Design review: an antibody Fv against a Streptomyces phosphopantetheine-binding protein

The target is a phosphopantetheine-binding protein from Streptomyces, or possibly one domain of it, and the binder is an antibody Fv. Every structure and every conclusion about binding here comes from computational prediction, not measurement.

Target sequence: MTDETPDRPSIAEFLTAVVRGLGLEGTELDPDVPLGTQVSVESVRMIELAILLEEELGLDLPPDLDLRKCSPQELYGVLTG

Starting design: VH: EVQLVESGGGLIQPGGSLRLSCAASGLTSHKDYNSWVRQAPGKGLEWVSVISGRRQTYYADSVKGRFTISRDNSKNTLYLQMNSLRAEDTAVYYCARLRGHLESWGQGTLVTVSS VL: DIQMTQSPSSLSASVGDRVTITCQASQDIYEALNWYQQKPGKAPKLLIYDASNLETGVPSRFSGSGSGTDFTFTISSLQPEDIATYYCQQFLIFRTTFGQGTRLEIK

Predicted starting complex, target first:
């Protein structure tokens, strides 16, 4: 029997996607620090990140989520949990 | 460039139903987020609904449970099914493509809910 | 929902005047605020994104500033073609909301 559910991404794959979606290539994100504390998050990049997460990782951004208040680890837990 | 054209507006009685269409042409993608925004006569803009590339749907509280957003990728067409219409739903309804911001808007279609 | 309150609701100014419109968010939205211009019978047009960034092709007389909850939109020297209604919009979250609008007229 084939499981049609997408594989759960690793935290490393997730962090790579977040960096790319937000246009932060070359930045190492601290997984335990809120995004808004460690980087500038442009609102115009939020849809680009959402599309990238959907396409590459099969994850959906919630409509009421404030990305800037989440650490990458917390965001990963919310989106994969 | 994307061009968006709304249709299906008209006069309807309270409690009635109406389906709006938004035809997209030009540079489009089935992964785009698409949105409906409305504007009551002489009033401001109100976000109504958005559909994601994976067809997840989200609604303003004022329309939740009554309106349904959907799309047909084979026809490049976005829909808004409006049920249980009320006088306060009277507005021009715009469809828009959402990429970083509401960057492509249609011309709007008028919905009038009046007895 | 994040509520956006614009001030004033309407104003009149002369060609060449400096025009200022404000927008207040009900919570911290950082810099996630856009400004739109809407002329009668037309769809809105984006002018400013993320509080202060001028959209391509928009005249430099338009500017924006602010962060957190308090934001300002400025036309440095009003032109006749700037007659429109102006809207702020938060885009902190996908459940976006607009201010009620500011109608700008020429005296």
């Amino acid at each position: 029997m084939t499981d049609e559910t997408p594989d759960r991404p690793s935290i490393a794959e997730f962090l790579t996607a977040v960096v790319r979606g937000l246009g932060l290539e070359g930045t190492e994100l601290d997984p335990d620090v809120p995004l808004g504390t460690q980087v500038s998050v442009e609102s115009v990049r939020m849809i680009e990140l959402a599309i990238l997460l959907e396409e590459e990782l099969g994850l959906d951004l919630p409509p009421d989520l404030d990305l800037r208040k989440c650490s990458p680890q917390e965001l990963y837990g919310v989106l994969t949990g | 460039e994307v061009q968006l054209v709304e249709s299906g507006g008209g006069l309807i009685q309270p409690g009635g139903s109406l389906r709006l269409s938004c035809a997209a042409s030009g540079l489009t993608s089935h992964k785009d987020y698409n949105s409906w925004v409305r504007q009551a006569p002489g009033k401001g803009l109100e976000w109504v609904s958005v559909i994601s590339g994976r067809r997840q749907t989200y609604y303003a509280d004022s329309v939740k449970g009554r309106f349904t957003i959907s799309r047909d990728n084979s026809k490049n067409t976005l829909y808004l099914q409006m049920n249980s219409l009320r006088a306060e739903d009277t507005a021009v309804y715009y469809c828009a493509r959402l990429r970083g911001h509401l960057e492509s808007w249609g011309q709007g279609t008028l919905v009038t809910v009046s007895s | 929902d994040i509520q956006m309150t614009q001030s004033p609701s309407s104003l009149s100014a002369s060609v060449g005047d400096r025009v200022t419109i404000t927008c207040q968010a009900s919570q911290d939205i950082y810099e996630a605020l856009n400004w739109y211009q809407q002329k009668p019978g037309k769809a809105p047009k984006l002018l400013i994104y993320d509080a202060s960034n001028l959209e391509t092709g928009v005249p430099s007389r338009f500017s924006g500033s602010g962060s957190g909850t308090d934001f300002t939109f400025t036309i440095s020297s009003l032109q006749p073609e700037d007659i429109a209604t102006y809207y702020c919009q938060q885009f902190l979250i996908f459940r976006t909301t607009f201010g009620q609008g500011t109608r700008l007229e020429i005296k």

Binder residues carry the prefix H: for the heavy chain or L: for the light chain, and target residues have none. Numbering runs sequentially along each chain rather than following an antibody scheme.

The starting design sits across a target helix and the loop that follows it. On the helix, L:D50 hydrogen-bonds to S43, L:F91 and L:F94 cover M46 and I47, H:Y33 lies along I47, A50, I51 and E54, and H:K31 pairs with E55. On the loop, H:R54 and L:R95 form salt bridges with D60 and D64, and H:Y58 rests on P63. Just beyond, L:Y30 meets R68. Each variant is built on and compared with the reference, the best design up to that point.

Variant 1. The edit is H:Y58L, in CDR-H2, where the tyrosine rests on P63. For this mutant, predicted target binding is greatly diminished. The model no longer places the binder with confidence, so the leucine's contacts are unknown. Aromatic rings stack well on proline, and a shorter, branched side chain probably cannot supply that flat face.

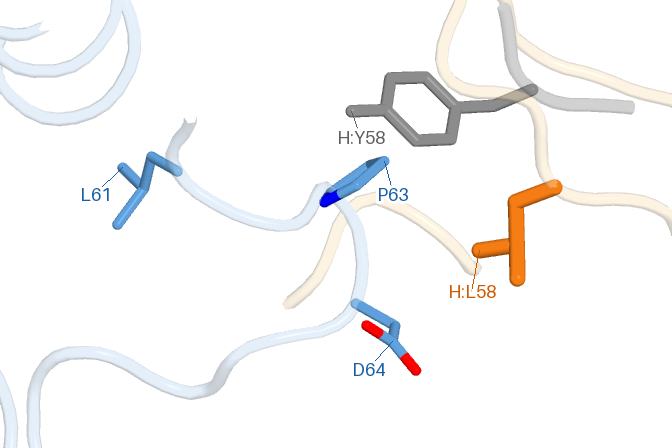
H:Y58L is shown near L61, P63 and D64, with the old side chain in gray, the new one in orange and target residues in blue. These views use one predicted model apiece and draw its polar contacts as dashes; a bond that most other predictions lack is treated as absent in the text.

Variant 2. L:Y30N replaces a CDR-L1 tyrosine that lies against R68. It yields a binder that is expected to grip the target less firmly than the reference does. The asparagine still touches R68, but it probably offers the arginine much less than a ring, which can lie along the side chain and interact with its positive charge.

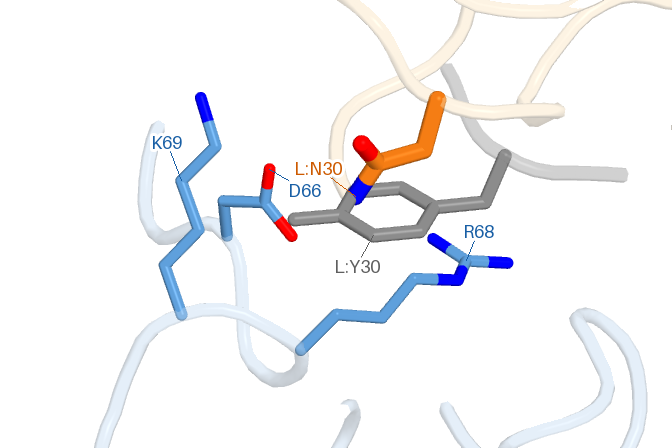
L:Y30N is shown with D66, R68 and K69.

Variant 3. L:Y30L puts leucine in place of the same tyrosine against R68. For this binder, the edit is predicted to hinder binding severely. No reliable pose emerges. With both a polar and an aliphatic replacement falling short, the position seems to need the ring or its hydroxyl, and hydrophobicity alone does not serve.

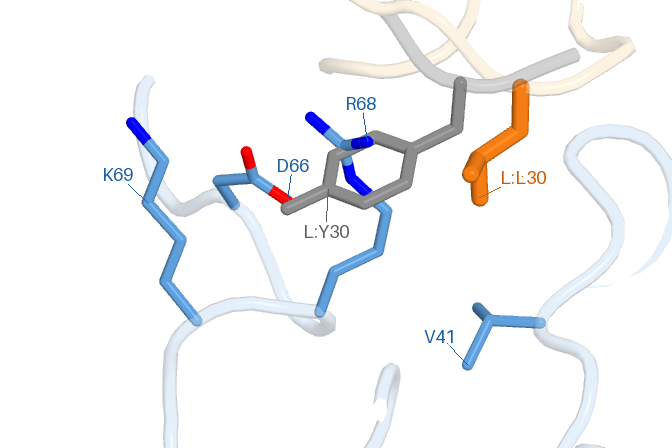
L:Y30L is shown with V41, D66, R68 and K69.

Variant 4. This variant combines L:D50L, L:I93K and L:F94M. In CDR-L2, L:D50 hydrogen-bonds to the side chain and backbone of S43. In CDR-L3, L:I93 contacts D64 and D66, while L:F94 touches M46, I47, L61 and P63 and makes a backbone hydrogen bond with P63. Modeled together, the edits appear to impair binding greatly. The docking becomes uncertain. Leucine cannot make the aspartate's hydrogen bonds, which is one plausible cause, but this variant cannot separate the three edits.

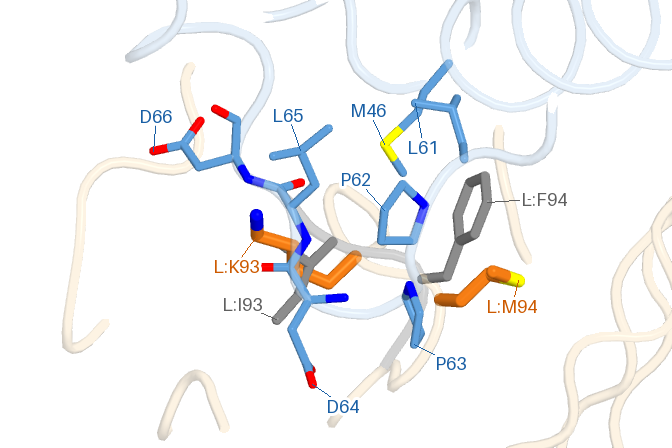
L:F94M and L:I93K are shown near M46 and the loop from L61 to D66, with the variant laid onto the earlier design's pose.

Variant 5. H:Y58R exchanges the ring on P63 for a long, positively charged side chain. Binding-wise, the variant is predicted to be badly impaired. It has no dependable pose. Although acidic residues lie nearby, arginine does no better than leucine as a stand-in, which supports the idea that P63 favors an aromatic partner.

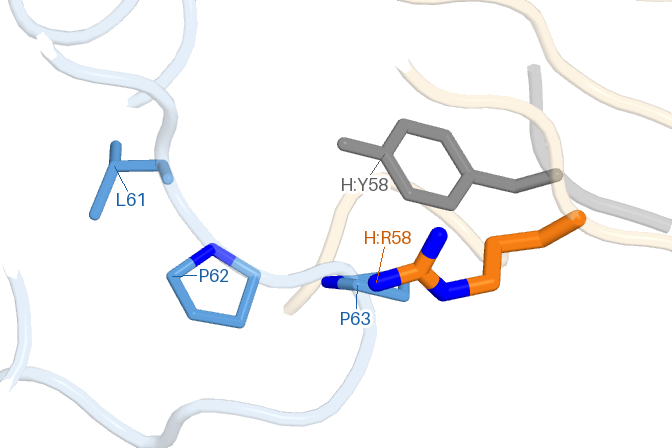
H:Y58R is shown with L61, P62 and P63, with the variant laid onto the earlier design's pose.

Variant 6. H:R99D reverses the charge of a CDR-H3 residue that only grazes I47. The mutant's computed target binding is sharply diminished. The aspartate finds no stable partner, and contacts shift elsewhere. H:Y33 loses I51 and its hydrogen bond to E54, and H:K31 stops packing against E55, while H:R55, H:Y58 and L:Y30 gain contacts with E54, L61 and K69, respectively. Repulsion is a likely cause, since this face of the target is acidic and E48 adjoins I47. Charge can matter even where a residue has little direct contact.

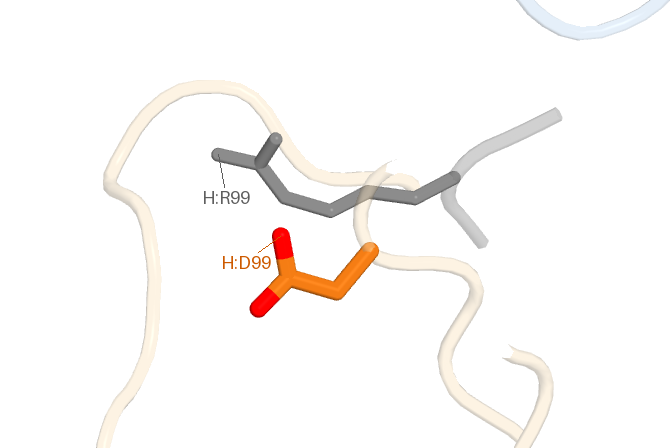
H:R99D is shown with the old binder laid onto the new pose and no target residue close enough to be drawn.

Variant 7. The edits are H:Y33R, L:L92W and L:F94Y. In CDR-H1, H:Y33 lines the helix from I47 to E54 and hydrogen-bonds to E54. L:L92 contacts D66 and R68, and L:F94 sits among M46, I47, L61 and P63. The combination yields a binder predicted to grip far less firmly than the reference. No trustworthy pose remains. A charge against the isoleucines, extra bulk beside R68 and a hydroxyl in a nonpolar site could each contribute, and none can be singled out.

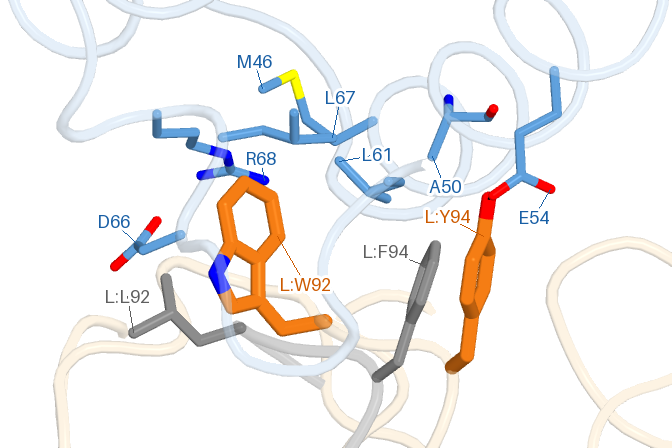
L:F94Y and L:L92W are shown with M46, A50, E54, L61, D66, L67 and R68.

Variant 8. L:D50Y replaces the aspartate that hydrogen-bonds to S43. For this binder, the edit is expected to hinder binding greatly. The model cannot settle on a pose. S43 lies at the start of a helix, where exposed backbone NH groups suit a compact, negatively charged acceptor. Tyrosine probably forfeits that fit, as leucine would have in variant 4.

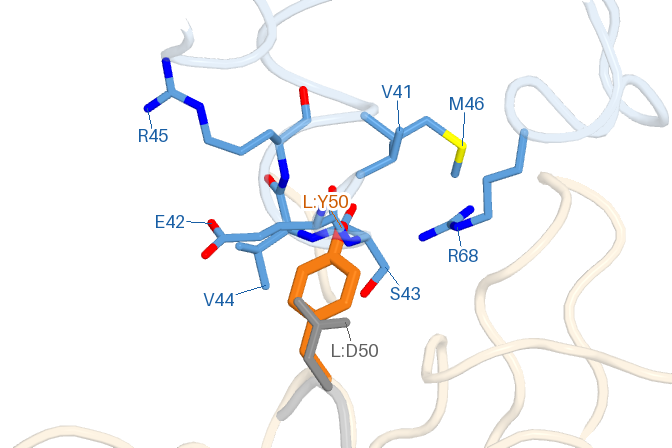
L:D50Y is shown with V41 through M46 and R68, with the variant laid onto the earlier design's pose.

Variant 9. L:F94M now comes alone, replacing the ring that touches M46, I47, L61 and P63. In the model, it appears to enhance binding to the target. The methionine keeps I47, L61, P63 and the backbone hydrogen bond, but gives up M46. The contacts alone do not explain the gain, though a flexible nonpolar chain may fit more easily than a rigid ring. The result also suggests that the trouble in variant 4 involves the other two edits. L:F94M is carried forward into the reference.

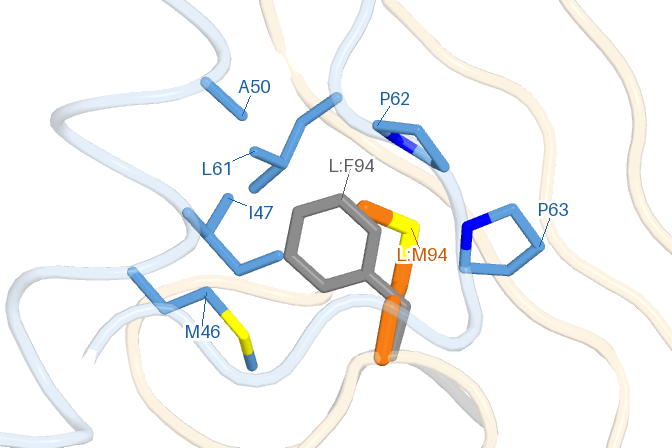
L:F94M is shown with M46, I47, A50, L61, P62 and P63.

Variant 10. H:G53F adds a side chain to a CDR-H2 glycine that makes only glancing contact with E54. Binding-wise, the variant is predicted to be improved. The ring lies against I51, E54 and E55, and the residue makes a backbone hydrogen bond to E54. Its neighbors also gain hydrogen bonds, H:S52 to E54 and H:R54 to the backbone of G58. The phenylalanine probably covers helix surface that glycine leaves open and helps seat the loop. H:G53F joins the reference.

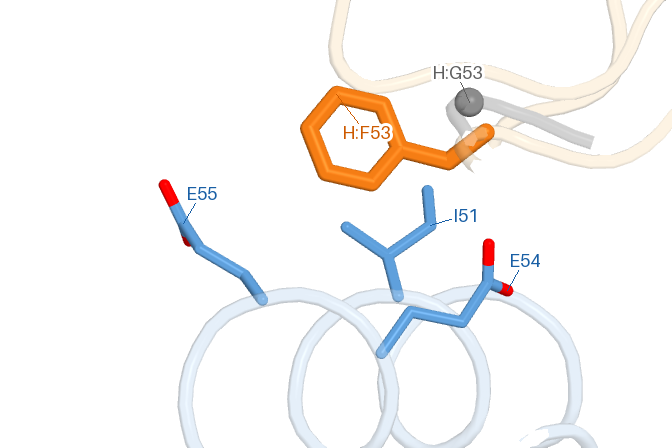
H:G53F is shown with I51, E54 and E55.

Variant 11. This variant brings together H:R54I, L:L92A and L:I93T. H:R54 contacts and hydrogen-bonds with E54 and G58 and forms a salt bridge with D60. L:L92 touches D66 and R68, and L:I93 touches D64 and D66. For this triple mutant, predicted target binding is enhanced. H:I54 lies against E54 and E55, L:A92 makes only faint contacts, and L:T93 spans D64, L65 and D66. H:Y58 gains a hydrogen bond to the L61 backbone, L:D28 gains a backbone hydrogen bond to K69, and L:Y30 reaches G36, while H:Y33 loses A50 and E54. In this design the neighboring H:R55 supplies the links to G58 and D60, which may make H:R54 dispensable. Smaller CDR-L3 side chains may also let the light chain settle closer, but the credit belongs to the set. All three edits enter the reference.

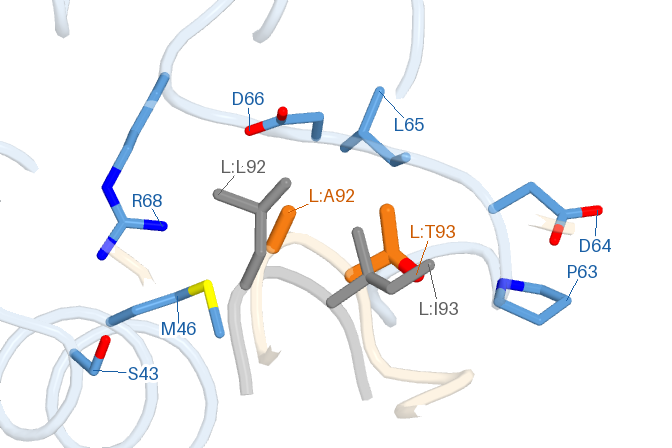
L:I93T and L:L92A are shown with S43, M46, P63 through D66 and R68.

Variant 12. H:Y33W enlarges a ring that now rests on I47 and I51. It yields a binder that, in the prediction, holds the target less firmly than the reference does. The tryptophan keeps both contacts and adds A50, and L:M94 packs against P63. These added contacts do not account for the loss, though the larger ring may fit awkwardly against the helix.

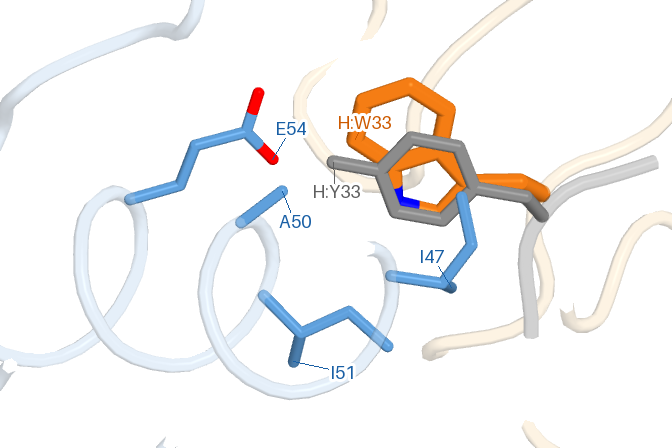
H:Y33W is shown with I47, A50, I51 and E54.

Variant 13. H:F53G and L:T93I restore two starting residues, and L:A32L enlarges a CDR-L1 alanine that brushes S43 and R68. H:F53 covers I51 and E55, and L:T93 spans D64 to D66. For this binder, the three edits are predicted to hinder binding. The glycine has no lasting contact, L:I93 touches the same residues as the threonine, and L:L32 meets E42, S43 and R68. H:G100 gains a backbone hydrogen bond to S43 and L:M94 packs against L61 and P63, but L:Y30 loses K69. Removing the phenylalanine is the likeliest cause given variant 10, although the other edits may share in it.

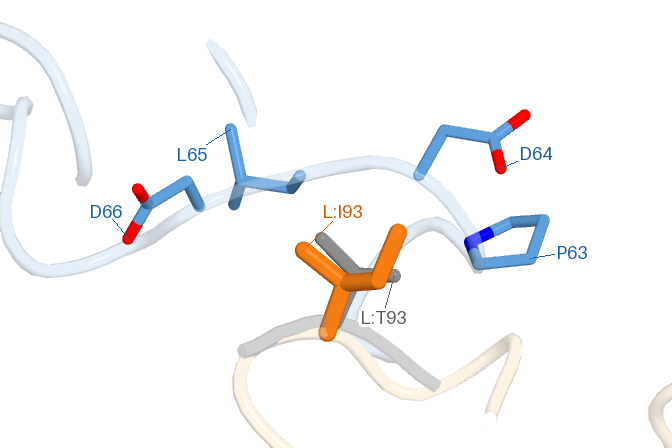
L:T93I is shown with P63, D64, L65 and D66.

Variant 14. The edits are H:R55H, H:G100N and L:T93Y. H:R55 hydrogen-bonds with E54 and G58 and pairs with D60. H:G100, in CDR-H3, skims S43, V44 and I47, and L:T93 lies along D64 to D66. When modeled, the set appears to impair binding severely. The binder's placement becomes unreliable. Histidine lacks arginine's reach and dependable charge, and the other two edits add bulk close to the target, so any of them could be responsible.

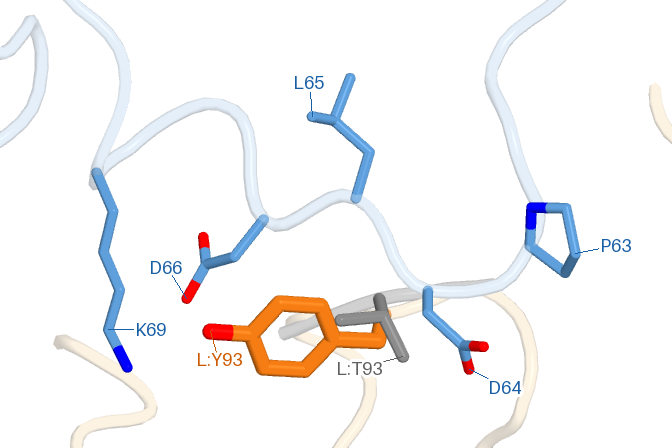
L:T93Y is shown with P63 through D66 and K69, with the variant laid onto the earlier design's pose.

Variant 15. L:F91M replaces the CDR-L3 ring that covers M46 and I47. Binding-wise, the variant is computed to be impaired. The methionine leaves both residues and only brushes S43 and R68, though L:M94 gains packing against P63. The substitution that helps at L:94 thus does not transfer to L:91, where a rigid ring seems necessary to keep the hydrophobic patch covered.

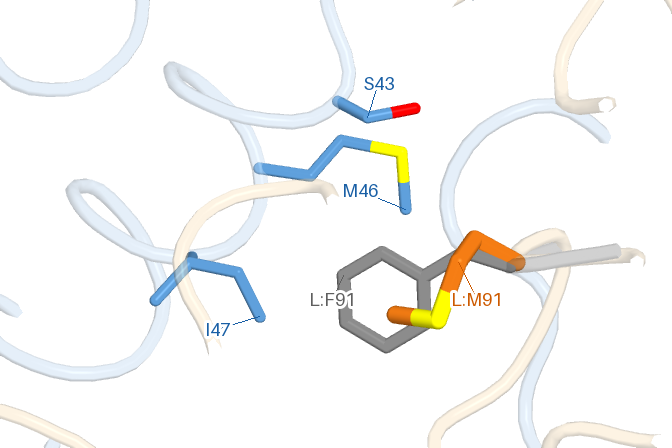
L:F91M is shown with S43, M46 and I47.

Variant 16. This variant combines H:Y33K, H:S52L and H:Y58F. H:Y33 rests on I47 and I51, H:S52 hydrogen-bonds to E54, and H:Y58 sits on P63 with a hydrogen bond to the L61 backbone. The mutant's expected target binding is greatly diminished. The prediction gives no convincing pose. The edits remove two hydrogen-bonding hydroxyls and put a charge beside nonpolar surface, so they do not reveal whether phenylalanine alone would serve at H:58.

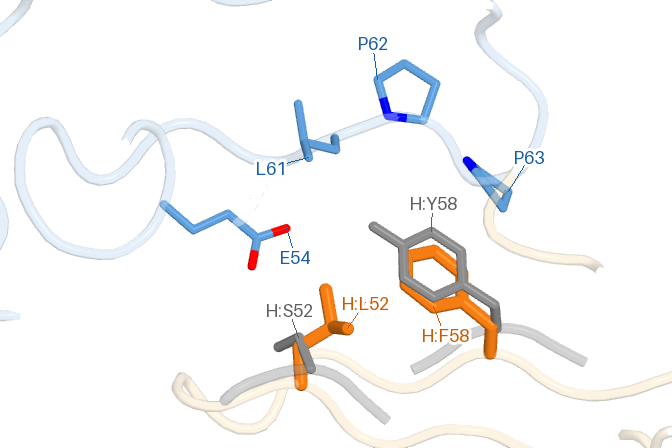
H:Y58F and H:S52L are shown with E54, L61, P62 and P63.

Variant 17. H:Y33I puts an aliphatic side chain in place of the ring on I47 and I51. It yields a binder predicted to grip the target far less firmly than the reference does. The pose is again uncertain. Isoleucine matches the nonpolar chemistry but is probably too short and too branched. Alongside the milder loss with tryptophan, this suggests a need for a ring of about tyrosine's size.

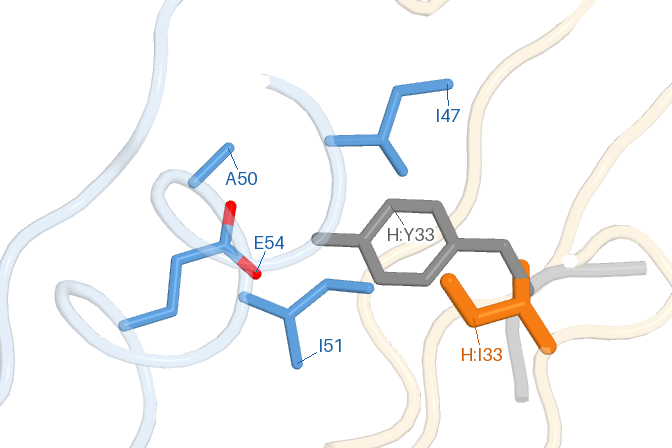
H:Y33I is shown with I47, A50, I51 and E54.

The best design overall is variant 11, which carries H:G53F, H:R54I, L:L92A, L:I93T and L:F94M. It is predicted to bind far better than the starting design, and its interface is modeled with confidence.

Final design: VH: EVQLVESGGGLIQPGGSLRLSCAASGLTSHKDYNSWVRQAPGKGLEWVSVISFIRQTYYADSVKGRFTISRDNSKNTLYLQMNSLRAEDTAVYYCARLRGHLESWGQGTLVTVSS VL: DIQMTQSPSSLSASVGDRVTITCQASQDIYEALNWYQQKPGKAPKLLIYDASNLETGVPSRFSGSGSGTDFTFTISSLQPEDIATYYCQQFATMRTTFGQGTRLEIK

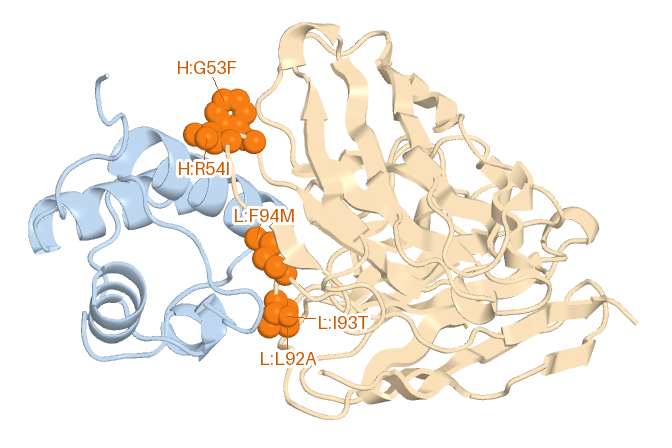
The whole final complex is shown with the target in pale blue, the binder in pale orange and the side chains that differ from the start as orange spheres.

The predictions favor a binder that covers the target's hydrophobic helix face with well-fitted nonpolar side chains. That means phenylalanine at L:91 over M46 and I47, tyrosine at H:33 over I47 and I51, phenylalanine at H:53 over I51 and E55, and flexible methionine at L:94 beside I47. Away from the helix face, they favor tyrosine at H:58 on P63 and at L:30 against R68.

Around this core, the favored design answers the target's acidic residues with positive charges: H:K31 to E55, H:R55 to D60, H:R99 to E48 and L:R95 to D64. Compact polar residues supply hydrogen bonds, L:D50 to S43 and H:S52 to E54. Isoleucine at H:54 and small side chains at L:92 and L:93 are favored as a group, with their separate contributions unknown.

The predictions argue against a negative charge at H:99, a bulky replacement for L:D50, tryptophan at H:33, and non-aromatic side chains at H:33, H:58, L:30 or L:91. They also suggest that fit counts for more than added contact, since methionine at L:94 touches less and fares better, while tryptophan at H:33 touches more and fares worse.